# Designing a nanobody against a DUF1871 protein

The target is the DUF1871 domain-containing protein of Staphylococcus massiliensis.

Target sequence: MNNNDLNIELYKLIANWNPMNFDDPTLGDAEVYEVMDQVHQLGEPDKIAHEIQNIYQFSFETTIPYERCKAIADQAVALKSSCKVN

Starting nanobody, numbered sequentially along the chain: QVQLQESGGGLVQAGGSLRLSCAASGSTDNIRIMGWYRQAPGKEREFVAAIFSSGFTNYADSVKGRFTISRDNAKNTVYLQMNSLKPEDTAVYYCAVPLSGSEGVIYWGQGTQVTVSS

Predicted structure:
Amino acid sequence: MNNNDLNIELYKLIANWNPMNFDDPTLGDAEVYEVMDQVHQLGEPDKIAHEIQNIYQFSFETTIPYERCKAIADQAVALKSSCKVN
Amino acid sequence: QVQLQESGGGLVQAGGSLRLSCAASGSTDNIRIMGWYRQAPGKEREFVAAIFSSGFTNYADSVKGRFTISRDNAKNTVYLQMNSLKPEDTAVYYCAVPLSGSEGVIYWGQGTQVTVSS
Repeated sequence: MNNNDLNIELYKLIANWNPMNFDDPTLGDAEVYEVMDQVHQLGEPDKIAHEIQNIYQFSFETTIPYERCKAIADQAVALKSSCKVN
Repeated sequence: QVQLQESGGGLVQAGGSLRLSCAASGSTDNIRIMGWYRQAPGKEREFVAAIFSSGFTNYADSVKGRFTISRDNAKNTVYLQMNSLKPEDTAVYYCAVPLSGSEGVIYWGQGTQVTVSS
């Protein structure tokens, strides 16, 4: 999986998660792209999970339970690792 | 510790423009999100705009198309360009920066008053 394919799959993963339950999920796109940036910059799911909490709390004043953020972070890291070649 | 200092508030006629600035100082190395909130009299503080380290931005529906957030990373400064101001935009505007890696800790500025008269 190349970087373009990885980014497509990451966007699908995080946008479909839709933790704010928007009727139009594109309303959360800025946050989705910021989460994707954190996945690319950070390797550890625990750190990514905390940043997800910070992102959504800032934009929507909503604290997503850590366990939900950790589950999505684990999936994102697993997806990134399946793309990594050598 | 991060200190935030807002400027640029004031009194303006409806339809006018203002530009708010917020300079961050102190331990600024890992500021990823910068943004603005506002609080009108008798109302809860509400989100206005955010700019992320990715470069993407998000706006409250009530200001979309009229307000533009931007940042100067070299100065650790965020700006809010407010155009086509309405009396409903009257509020104290607060700069906000969440502490990276910290669970829900947000640093707030002291606020700057924006008053839009008809």

All structures and binding effects here are computed, not measured, and may be mistaken.

## Mutant 1

Q: In the binder's CDR1, R32 hydrogen-bonds to and packs against target Q38. What does R32Q do?

A: Predicted affinity falls, and no reliable binding pose emerges. Glutamine can still form hydrogen bonds, but may lack the reach or charge needed on this acidic target. The starting design remains the running best.

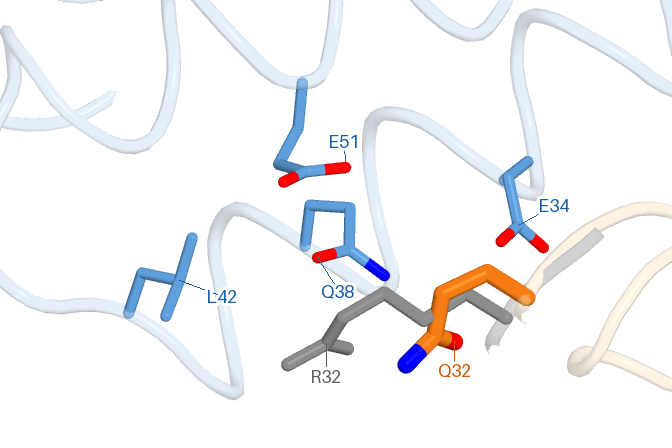
R32Q near target E34, Q38, L42 and E51, with the old side chain gray, the new one orange and target residues blue. Only one of the repeated predictions is pictured each time, with dashes for its possible hydrogen bonds; the text goes by what most predictions agree on, which may be fewer bonds.

## Mutant 2

Q: Binder F56 (CDR2) packs against target A30 and Y33, while L99 (CDR3) grazes target N54. How does F56Y/L99V fare?

A: The predicted effect is positive, making this the running best. Y56 keeps the aromatic packing, and V99 makes a backbone hydrogen bond to target N54. Binder F47 gains contact with target E61, although hydrogen bonds from binder R32 to Q38 and from the S53 and S54 backbones to E34 disappear. Neither substitution can be credited alone.

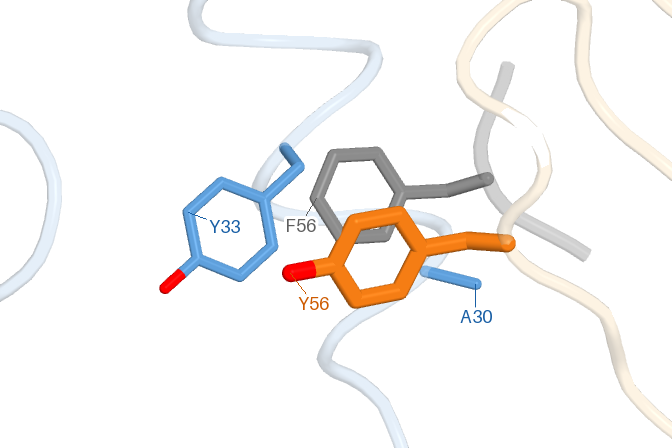
F56Y beside target A30 and Y33.

## Mutant 3

Q: A96, at the base of the binder's CDR3, packs against target F58. What happens with A96L?

A: Predicted affinity falls sharply, with no dependable pose. Several binder side chains already surround target F58, so leucine probably crowds the space its ring occupies.

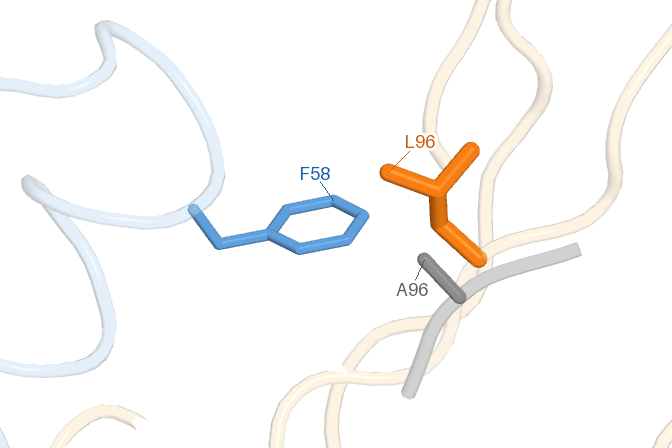
A96L beside target F58.

## Mutant 4

Q: In CDR2, binder F52 lies against target A30, E31 and E34, and binder N58 hydrogen-bonds to E31. What follows from F52K/N58L?

A: The predicted effect is strongly negative, and the pose becomes uncertain. Lysine might seem suited to the glutamates, but it gives up a broad packing face, while leucine's side chain cannot hydrogen-bond. Either loss could be responsible.

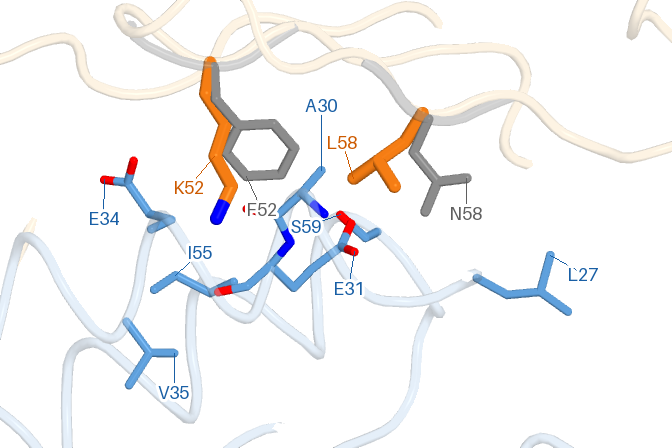
F52K/N58L laid onto the earlier design's pose, near target L27, A30, E31 and E34.

## Mutant 5

Q: The backbone of binder G104, in CDR3, hydrogen-bonds to target N54. What is the effect of G104D?

A: There is a large fall in predicted affinity, and the binder cannot be placed reliably. The loop may need glycine's flexibility or small size, and an added negative charge may also suit this target poorly.

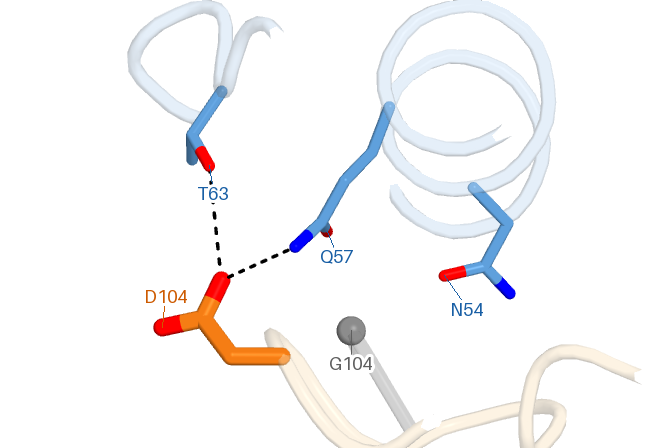
G104D near target N54, Q57 and T63.

## Mutant 6

Q: In the running best, binder R32 forms salt bridges with target E34 and D37, packs against E34 and Q38, and hydrogen-bonds to Q41. Binder Y56 rests on target A30 and Y33. How does R32Y/Y56W compare?

A: Predicted affinity falls steeply, leaving no trustworthy pose. Tyrosine cannot form the salt bridges and tryptophan may be too bulky, but this mutant cannot separate the two effects.

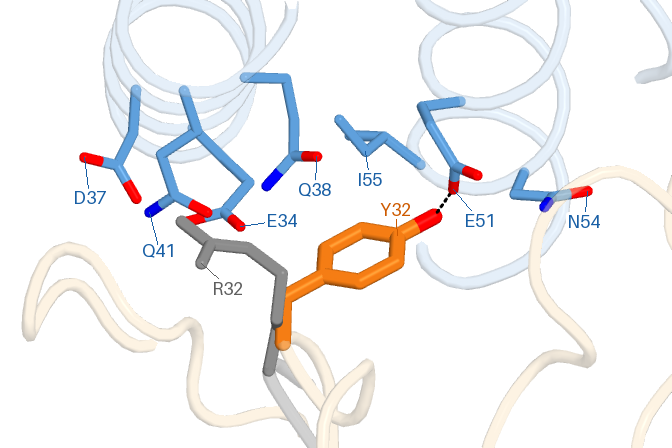
R32Y near target E34, D37, Q38 and Q41.

## Mutant 7

Q: What does R32Y do alone, replacing the binder arginine that meets target E34, D37, Q38 and Q41?

A: Again the predicted effect is strongly negative, with no settled pose. Losing the charge pairing is a likely cause. Since R32Y is damaging enough by itself, the previous mutant says little about Y56W.

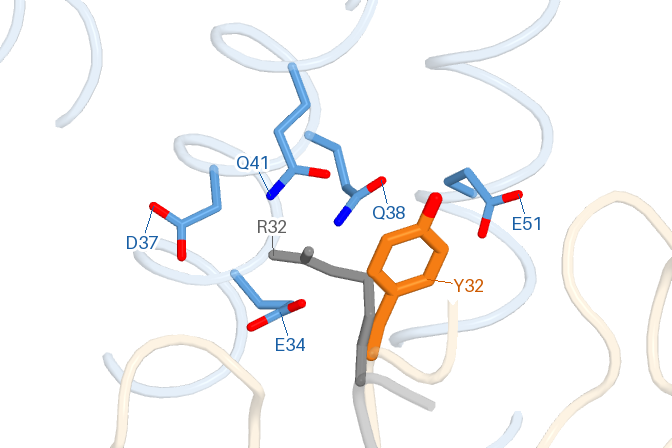
R32Y alone, near target E34, D37, Q38 and Q41.

## Mutant 8

Q: Binder G35 (CDR1) only brushes target F58, and G104 bonds to target N54 through its backbone. What comes of G35W/G104Y?

A: Predicted affinity falls a long way, and no convincing complex forms. Large rings replacing glycines could cause clashes or distort the backbone at either site.

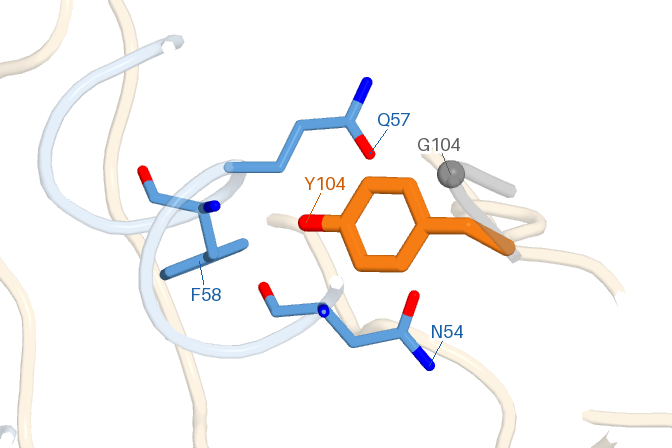
G104Y laid onto the earlier design's pose, near target N54, Q57 and F58.

## Mutant 9

Q: Binder Y56 packs against target A30 and Y33. What happens with Y56L?

A: The predicted effect is large and negative, and the pose is no longer reliable. Both phenylalanine and tyrosine pack here, suggesting that the patch favors a flat aromatic ring over a branched hydrophobic chain.

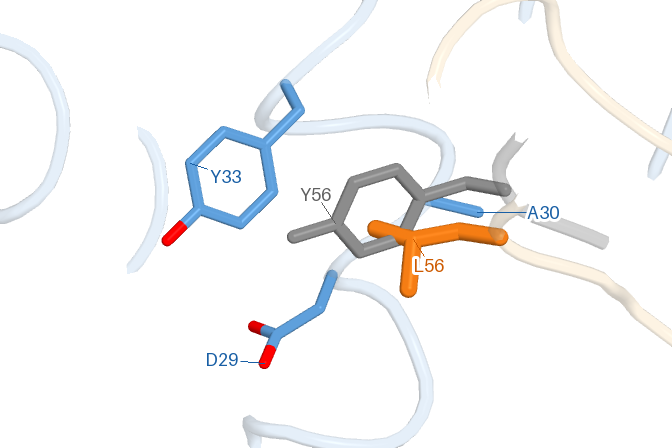
Y56L near target D29, A30 and Y33.

## Mutant 10

Q: Binder S54 (CDR2) now has no consistent target contact, while V99 makes a backbone hydrogen bond to target N54. How does S54L/V99L fare?

A: Predicted affinity rises, and this becomes the running best. L54 packs against target D37, and the restored L99 keeps the backbone bond. In CDR3, binder G101 gains a backbone hydrogen bond to target N54 and S102 packs on H50, while S100 loses its bond to E51 and G104 its bond to N54. Leucine's longer reach at position 54 may help, but the substitutions are not tested separately.

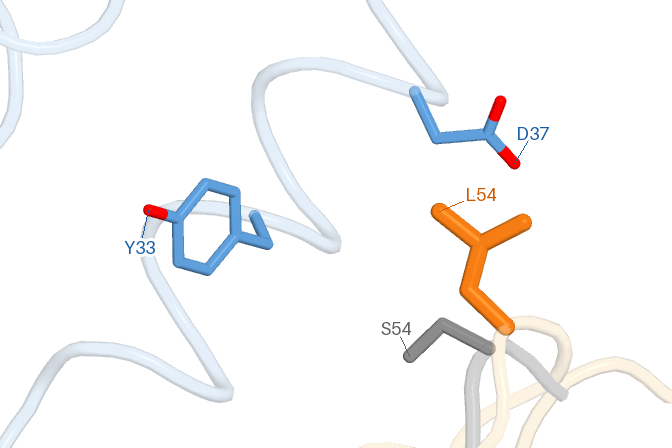
S54L beside target Y33 and D37.

## Mutant 11

Q: T57, in the binder's CDR2, makes only glancing contact with target A30. What does T57W do?

A: The predicted effect is positive, so W57 joins the running best. It too hardly reaches A30, so direct packing does not explain the gain. Neighboring binder N58 adds a hydrogen bond to the backbone of target L27, while binder I33 loses contact with target E34. The benefit may be indirect.

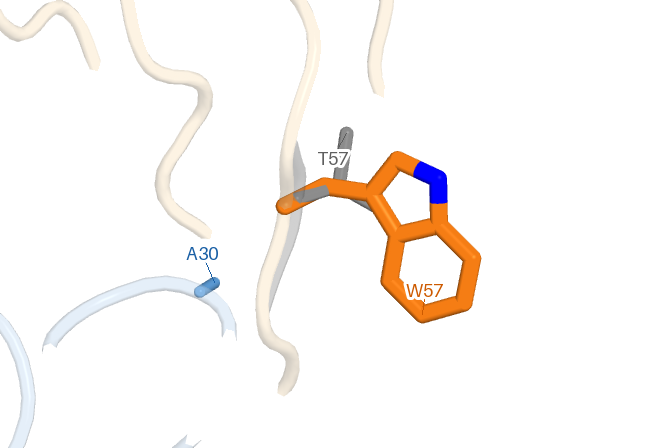
T57W near target A30.

## Mutant 12

Q: Binder R32 forms salt bridges with target E34 and D37 and packs on Q38, while G104 now just skims target N54. What follows from R32S/G104S?

A: Predicted affinity falls heavily, and no clear pose remains. Serine cannot replace arginine's charge or length, and losing the glycine may also strain CDR3. Both positions have suffered from single substitutions, so either could contribute.

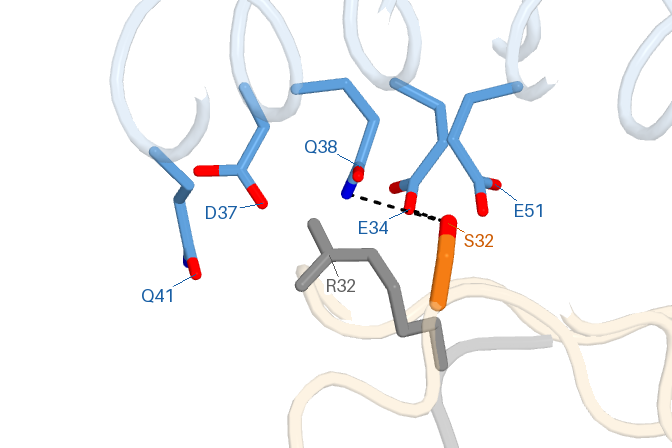
R32S near target E34, D37, Q38 and Q41.

## Mutant 13

Q: Binder R32 pairs with target E34 and D37 and lies against Q38, and S102 (CDR3) packs on target H50. What is the effect of R32N/S102L?

A: The predicted effect is markedly negative. N32 only grazes target E34, Q38 and Q41, and L102 finds no lasting contact. Binder F52 gains packing on target I55, but G101 loses its bond to N54 and I106 its contact with F58. The missing salt bridges probably matter, though S102L may share the blame.

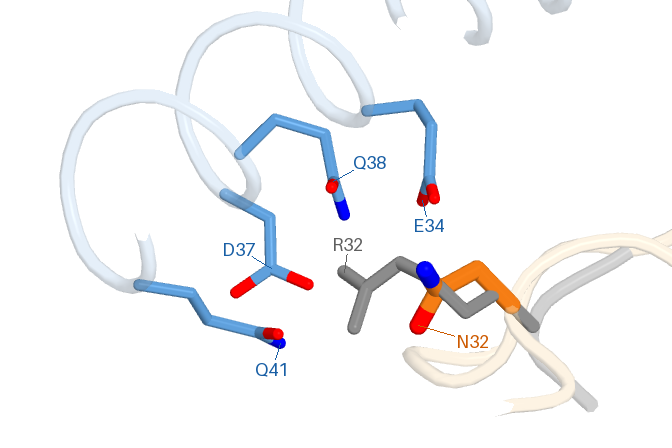
R32N near target E34, D37, Q38 and Q41.

## Mutant 14

Q: Binder S100, in CDR3, lightly touches target E51 and N54. How does S100K compare?

A: Predicted affinity falls greatly. K100 merely brushes target E51 and forms no salt bridge. Binder G104 regains its backbone bond to target N54, but binder F47 loses packing on target F58 and E61, as does binder N58 on E31. These distant losses suggest that lysine shifts the whole binder.

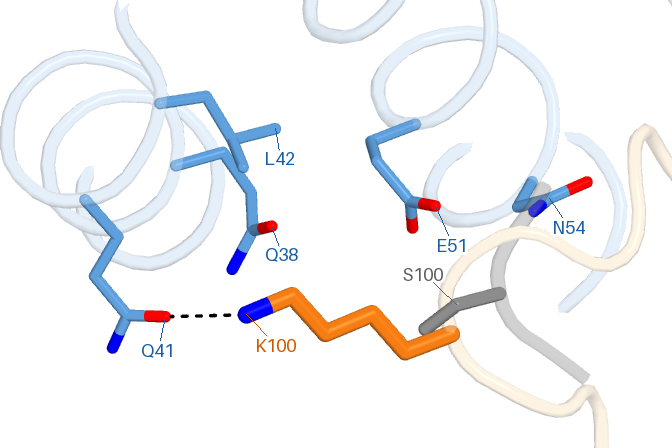
S100K near target Q38, Q41, E51 and N54.

## Mutant 15

Q: Binder A50, in CDR2, packs against target F58. What happens with A50L?

A: A large negative effect is predicted, with no credible pose. As at position 96, leucine probably overfills the pocket for target F58.

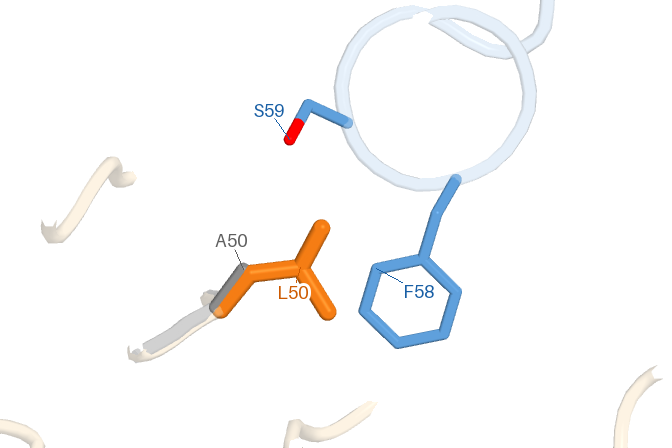
A50L laid onto the earlier design's pose, beside target F58 and S59.

## Mutant 16

Q: Binder I33, in CDR1, packs against target I55 and F58. What does I33T do?

A: Predicted affinity rises, giving a new running best. T33 keeps contact with target F58 but not I55. A smaller, more polar side chain may sit more comfortably here, though the contacts alone do not explain the gain.

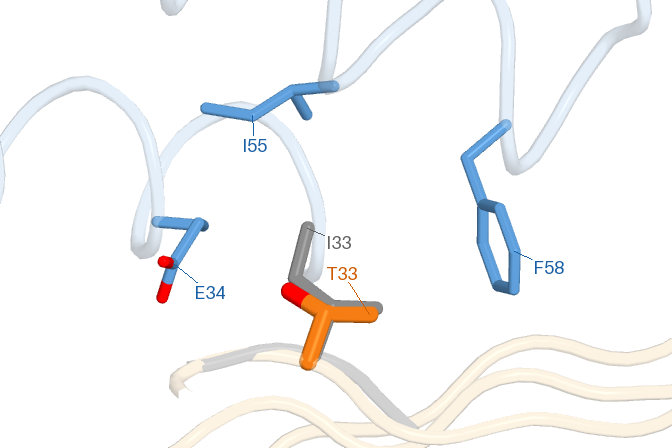
I33T near target E34, I55 and F58.

## The best design

The best design overall carries I33T/S54L/F56Y/T57W. Its predicted affinity is far above that of the start, and its interface is modelled with confidence.

Final sequence: QVQLQESGGGLVQAGGSLRLSCAASGSTDNIRTMGWYRQAPGKEREFVAAIFSLGYWNYADSVKGRFTISRDNAKNTVYLQMNSLKPEDTAVYYCAVPLSGSEGVIYWGQGTQVTVSS

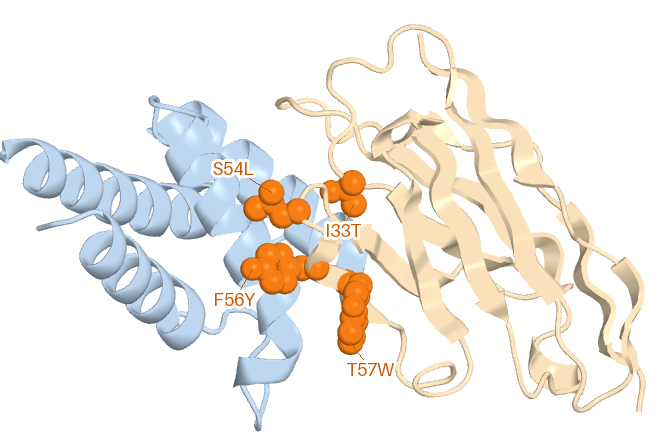
The final complex, with the target pale blue, the binder pale orange and the side chains that differ from the start as orange spheres.

## What this target wants from a binder

The predictions favor a snug pocket around target F58, built from binder T33, A50, A96, P98 and I106 and framework residues Y37 and F47. Alanine suits positions 50 and 96, where leucine appears too large.

At binder position 32, they favor arginine, which is long and charged enough to pair with target E34 and D37. Every mutant replacing it fares worse. Positive charge is not favored everywhere, however, as S100K shows.

In CDR2, the modelled interface uses aromatic rings: F52 on target A30, E31 and E34, and Y56 on A30 and Y33. Polar binder N58 hydrogen-bonds to target E31 and the L27 backbone. L54 adds packing on target D37, and tryptophan is favored at position 57 despite little direct contact.

CDR3 meets target E51 and N54 through backbone hydrogen bonds from L99 and G101, with S102 against target H50. The predictions favor keeping G104 and a small residue at position 100, and avoiding added bulk around target F58 or the loss of the ring at binder position 56.